Mutating a minibinder against a RES domain protein

The target is a RES domain-containing protein from Sphaerotilaceae.

Target sequence: MSSGALRAPGSDERFTVRTLHLDDVDHWYRIYAVTGRSAGMGPLSFNLGWGRSRFAPIQLSGAEAHTYYAASSLDCALLESVLHDIDLDRPSFFDLTLLKNYRVAKLRMHGSIQYVSFHSHDLPRLGLSRGQLIEALPADHHLTRAWARAALEQRVTAQAIGYTSRRNDAGRCLMLIEQRLPQPPFEIIDDASLGAAGRLRSSTLELISSLGIATL

The site spans strands, loops and short stretches of helix, and mixes aromatic, aliphatic and charged side chains. The binder is a helical minibinder of 66 residues.

Starting binder: SELEDILMEMFREDLELGRELISILTEDYLRNPDSEIGDMLREILRIAIKAEREVKREKYGYDDIY

A model of the two together, with the target as the first chain:
Amino acid sequence: MSSGALRAPGSDERFTVRTLHLDDVDHWYRIYAVTGRSAGMGPLSFNLGWGRSRFAPIQLSGAEAHTYYAASSLDCALLESVLHDIDLDRPSFFDLTLLKNYRVAKLRMHGSIQYVSFHSHDLPRLGLSRGQLIEALPADHHLTRAWARAALEQRVTAQAIGYTSRRNDAGRCLMLIEQRLPQPPFEIIDDASLGAAGRLRSSTLELISSLGIATL
Amino acid sequence: SELEDILMEMFREDLELGRELISILTEDYLRNPDSEIGDMLREILRIAIKAEREVKREKYGYDDIY
């Protein structure tokens, strides 16, 4: 039954591992903050276990997993990060002064990645729906993290969790585990400020406008 | 600011009511954005959105890296 509240994972779940090939996605995008706790972060820096997200932090084999999120398009990355807190189902504002706190890395993948799939078509074997796992509210993220941990502990060859974006139906998301990668997974094509005048800022403003979000 | 502190306390007590307040103020702003009242609403909304974000981070542990 894939309706109702999200359950905790059992000991024998049927996780699906798939391979992401070099040509499946032209470029990956990572948006990262460069202020506060994130001062000194670079385009390839992993999160060493601080903060809270849908699938991190988690411990694997008694150690904190080092995580890295990337999205298959700029719009997906924006919706998953900078615009994460904006309610799309009611009138809302976005403060443009926040853009200067972020940089965007445009990336090309080096080699193939094995990932545990939480894409919608791979969830029924787990007895889960997209609504239960991907669209879970932050109050339930202790459970979504338990699922990510269970998956990665069972499927030790998987280097990532892969899923469809909560907010961009066409968008793919990866959460990479540094400890499972033999080398950096991405080549940096570009790394630029989101707040600086230019194409990234213009693209961000276009997306915000298209969503009906007023700006400050 | 004093207003920010007041709004943060309001959001702490009732997050959904605070979100409704932001929606109402947003609609009022959009009705007449280039006006004296619009300028005032814009500043109130800037503070309210900041307060909402901070309370969500306190309550749910959001991170500024995603």

Structures and outcomes alike are computed rather than measured, with each effect coming from a comparison of predicted interfaces. Each mutant is made from the running best and judged against it. Residues belong to the binder unless marked as the target's.

1. Problem: Glu16 lies in helix 2 and Arg42 in helix 3 of the starting design, whose placement is too uncertain to assign contacts. Does E16D+R42W sacrifice predicted binding strength? Solution: Yes, predicted strength falls, and the pair is dropped. The mutant has no reliable pose either, so contacts cannot explain the loss.

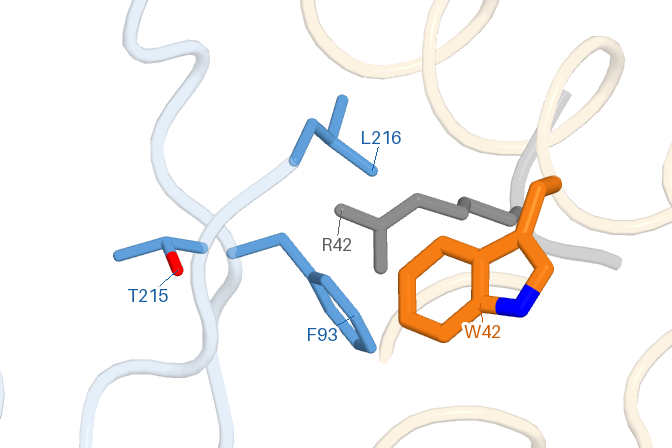
R42W near target Phe93, Thr215 and Leu216, with the old side chain gray, the new one orange and target residues blue. Here and below, any dashes link polar atoms that lie close in one sampled model; only those that persist from model to model count as bonds in the text.

2. Problem: Thr26, in helix 2, likewise has no assignable contacts. Does T26V weaken or strengthen predicted binding? Solution: It strengthens it, giving a new running best. The binder now has a defined position, with Val26 against target Pro91, Ser92 and Phe93. Replacing a hydroxyl with a methyl probably suits this largely nonpolar patch.

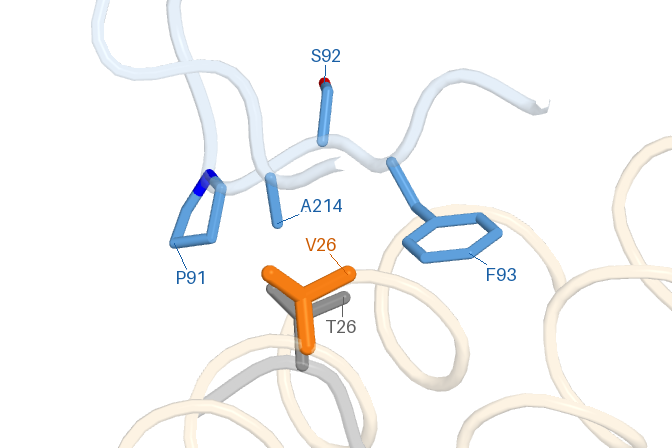
T26V with target Pro91, Ser92, Phe93 and Ala214.

3. Problem: Glu20, in helix 2, grazes target Arg90, while the terminal Tyr66 rests on target Tyr69, Glu80 and Ser81. Rate E20S+Y66W in the prediction: helps, hurts or neutral? Solution: It helps, and both mutations are kept. Ser20 hydrogen-bonds to target Arg90, and Trp66 contacts target Tyr69, Ala70, Ala71, Ala77, Glu80 and Cys173. The larger ring may fill this pocket better, but either mutation could supply the gain.

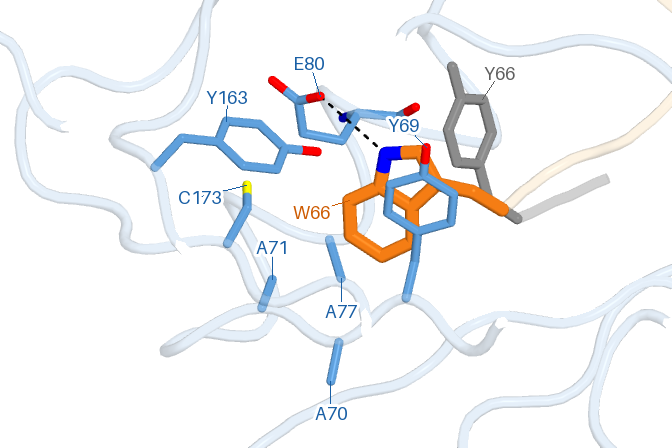
Y66W among target Tyr69, Ala70, Ala71, Ala77 and Glu80.

4. Problem: In helix 3, Ile37 has no lasting target contact and Ile49 leans on target Phe93. Determine whether I37L+I49R retains, exceeds or falls short of the predicted binding of the running best. Solution: It falls far short and is discarded. The pose becomes uncertain, leaving no contacts to show which mutation is responsible.

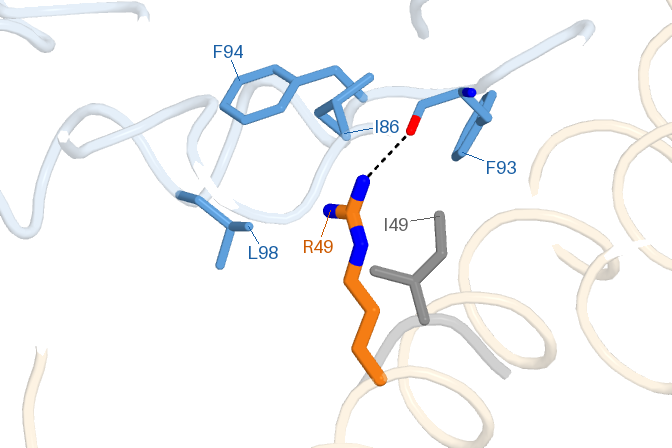
I49R near target Ile86, Phe93, Phe94 and Leu98.

5. Problem: Arg19, in helix 2, forms a salt bridge with target Asp87 and lies against the like-charged target Arg90. Does R19D cost predicted binding strength? Solution: Yes, and Arg19 stays. Asp19 only brushes target Arg90, although Asp64 gains contact with target Tyr102. The lost salt bridge probably matters more than the relief of positive-charge repulsion.

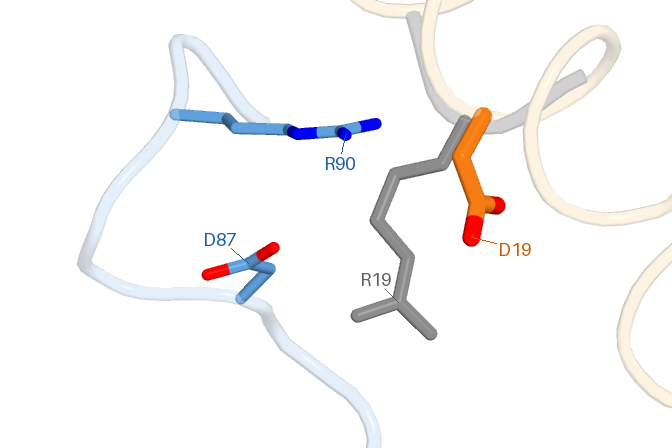
R19D with target Asp87 and Arg90.

6. Problem: Lys56, in helix 3, touches target Asp85. Tyr62, in the tail, contacts target His84 and hydrogen-bonds to the same aspartate. Does K56E+Y62Q weaken or strengthen modelled binding? Solution: It weakens it greatly and is set aside. No dependable pose remains. Placing an acid near target Asp85 and removing the aromatic ring are both plausible causes.

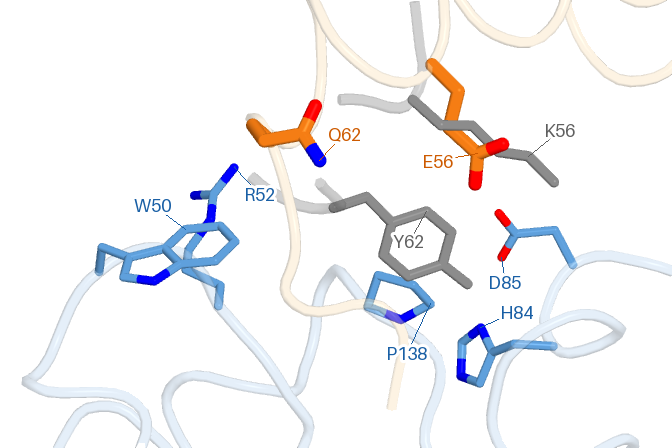
Y62Q and K56E near target Trp50, Arg52, His84, Asp85 and Pro138.

7. Problem: Met8, in helix 1, makes no consistent contact with the target. Is M8K predicted to help, hurt or be neutral? Solution: It is about neutral and is not kept. Lys8 also stays clear of the target, which probably explains the indifference.

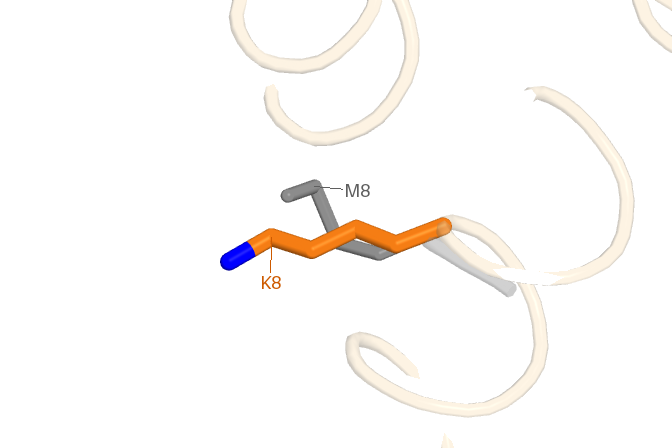
M8K, with no target residue near enough to draw.

8. Problem: Arg42 lies across target Phe93 and Leu216, and Lys56 touches target Asp85. Does R42K+K56L retain, exceed or fall short of the running best's predicted binding? Solution: It falls short and is dropped. Lys42 keeps only target Leu216, while Leu56 still meets target Asp85. Ser23, Arg53 and Ile65 gain contacts, but Arg19 loses its salt bridge to target Asp87. That loss may contribute, though neither mutation can be singled out.

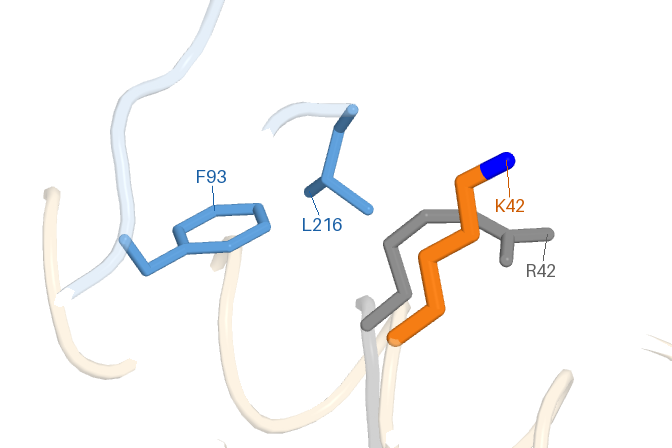
R42K with target Phe93 and Leu216.

9. Problem: Pro33, in the loop between helices 2 and 3, has no regular target contact. Does P33K sacrifice predicted binding strength? Solution: No, strength is roughly preserved, and the running best is unchanged. Lys33 finds no partner either. Arg46 loses its packing against target Asp95, apparently at little cost.

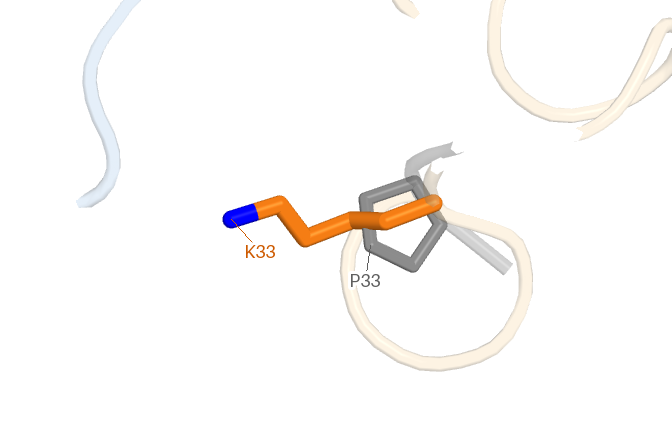
P33K, with no target residue within drawing range.

10. Problem: Arg42 touches target Phe93 and Leu216, and Leu45, a turn along helix 3, also meets target Phe93. Does R42K+L45I weaken or strengthen predicted binding? Solution: It weakens it, so neither mutation is kept. Lys42 again holds only target Leu216, Ile45 stays on target Phe93, and Ile65 picks up target Trp50. Lys42 is a suspect because it recurs from mutant 8, but it is not tested alone.

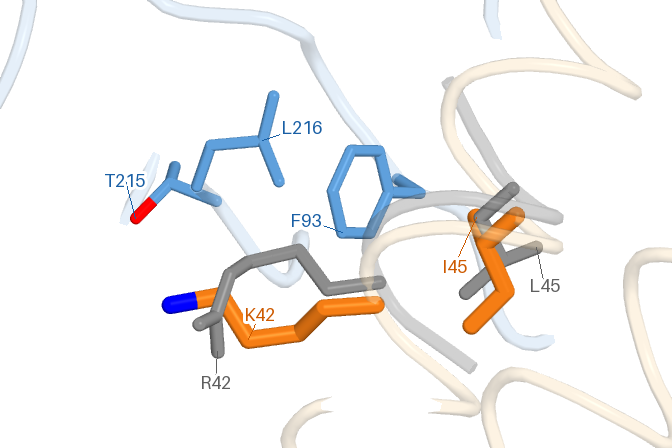
R42K and L45I with target Phe93, Thr215 and Leu216.

11. Problem: Leu30, in helix 2, lightly touches target Ala214, and Arg53, in helix 3, just reaches target Leu98. Rate the predicted effect of L30R+R53Y: helps, hurts or neutral? Solution: It hurts and is discarded. The binder loses its defined placement, and such faint original contacts do not explain why.

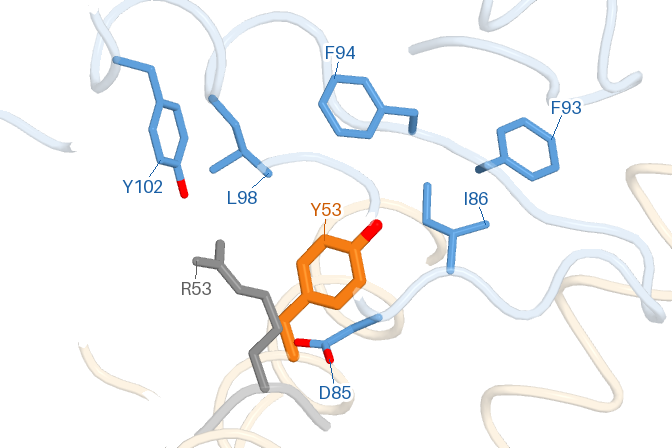
R53Y near target Asp85, Ile86, Phe93, Leu98 and Tyr102.

12. Problem: Arg42 contacts target Phe93 and Leu216, and Ile49 contacts target Phe93. Determine whether R42A+I49R retains, exceeds or falls short of the predicted binding of the running best. Solution: It exceeds it, and both mutations carry forward. Ala42 touches target Leu216. Arg49 lies along target Phe93 and hydrogen-bonds to its backbone and to target Ser92. In helix 2, Ile22, Ser23 and Tyr29 gain target Phe93, Arg90 and Leu216, respectively, while Arg19 leaves target Arg90. A small residue at 42 may let the helices settle closer and make room for Arg49. I49R also appears in the much poorer mutant 4, so its effect seems to depend on the accompanying mutation.

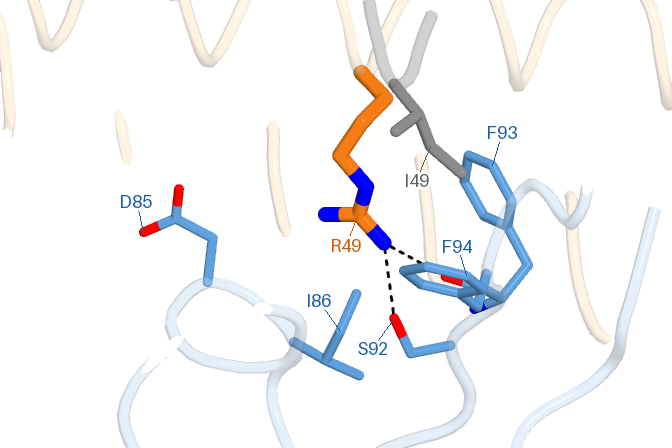
I49R with target Asp85, Ile86, Ser92, Phe93 and Phe94.

13. Problem: Pro33 still sits away from the target in the updated running best. Does P33K sacrifice predicted binding strength here? Solution: No, it improves greatly, and Lys33 is kept. Lys33 itself has no stable target contact. Elsewhere, Arg53 gains a salt bridge with target Asp85, Arg19 moves back near target Arg90, and Arg49 loses its hydrogen bond to target Ser92. These shifts do not fully explain the gain. Removing proline may let the loop reposition the helices, an effect that would depend on background, given mutant 9.

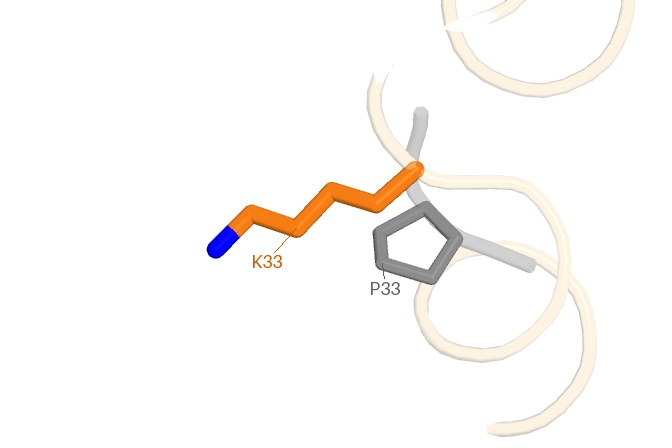
P33K, again with no target residue close enough to show.

14. Problem: Val26 sits on target Pro91, Ser92 and Phe93, and Arg53 pairs with target Asp85. Does V26A+R53L weaken or strengthen predicted binding? Solution: Neither; it is about steady, and the pair is not kept. Ala26 touches only target Ser92, and Leu53 meets target Asp85 without a salt bridge. New hydrogen bonds may compensate: Tyr29 to the backbone of target Thr215, Arg49 to target Ser92, and Tyr62 to target Asp85.

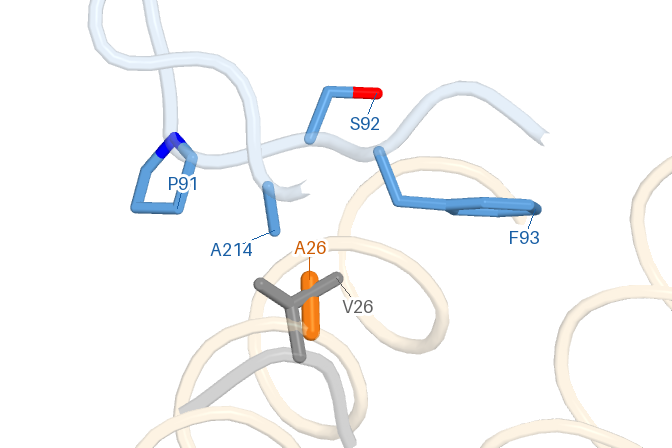
V26A with target Pro91, Ser92, Phe93 and Ala214.

15. Problem: Arg19 pairs with target Asp87 near target Arg90, and Tyr60, late in helix 3, covers target Pro138 and Ala139. Is R19E+Y60Q predicted to help, hurt or be neutral? Solution: It hurts and is dropped. Glu19 merely skims target Arg90, and Gln60 keeps only target Pro138. Tyr62 gains contacts with target Gly51 and Arg52, but Asp63 loses its salt bridge to target Arg37. An acid at 19 again looks unfavorable, though losing the ring at 60 may contribute.

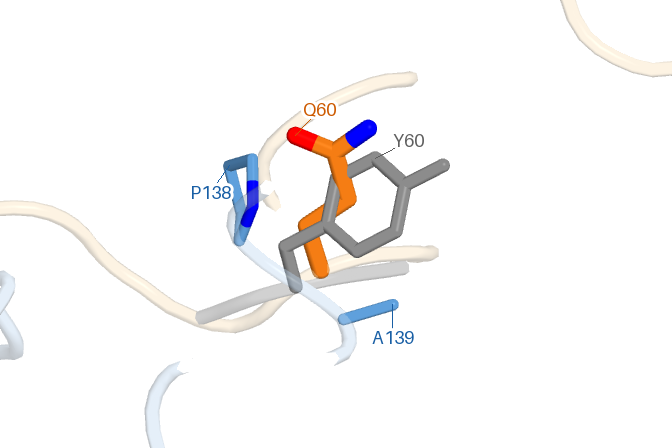
Y60Q with target Pro138 and Ala139.

The overall best is mutant 13, carrying E20S+T26V+P33K+R42A+I49R+Y66W. It is predicted to bind far better than the start, with a confidently modelled interface.

Final binder: SELEDILMEMFREDLELGRSLISILVEDYLRNKDSEIGDMLAEILRIARKAEREVKREKYGYDDIW

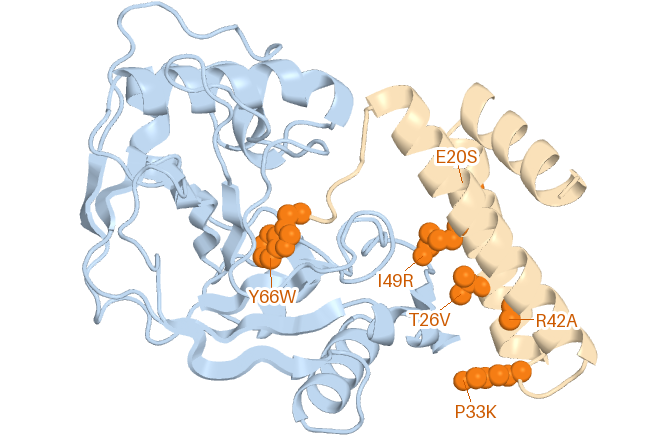
The final complex, with the target pale blue, the binder pale orange and the changed side chains as orange spheres.

The predictions favor a mostly nonpolar face over target Pro91, Phe93, Ala214 and Leu216, supplied by Ile22, Val26, Tyr29, Leu30, Ala42 and Leu45. Position 26 prefers valine to threonine, and tolerates alanine alongside R53L. Small Ala42 is favored together with Arg49, which reaches the backbone of target Phe93. On this background, lysine is favored over proline at loop position 33.

Polar partners surround this face. Arg19 pairs with target Asp87, Arg46 with target Asp95, and Arg53 with target Asp85, though that last bridge appears replaceable. Glu16 and Ser20 engage target Arg90. A further anchor comes from Tyr60 and Tyr62 on target Pro138, Ile65 against target Tyr32 and Tyr102, and the large ring of Trp66 beside target Tyr69.

The predictions most clearly disfavor an acid at 19. With less certainty, because these mutations come only in pairs, they also argue against lysine or tryptophan at 42, replacing Lys56, and exchanging Tyr60 or Tyr62 for glutamine.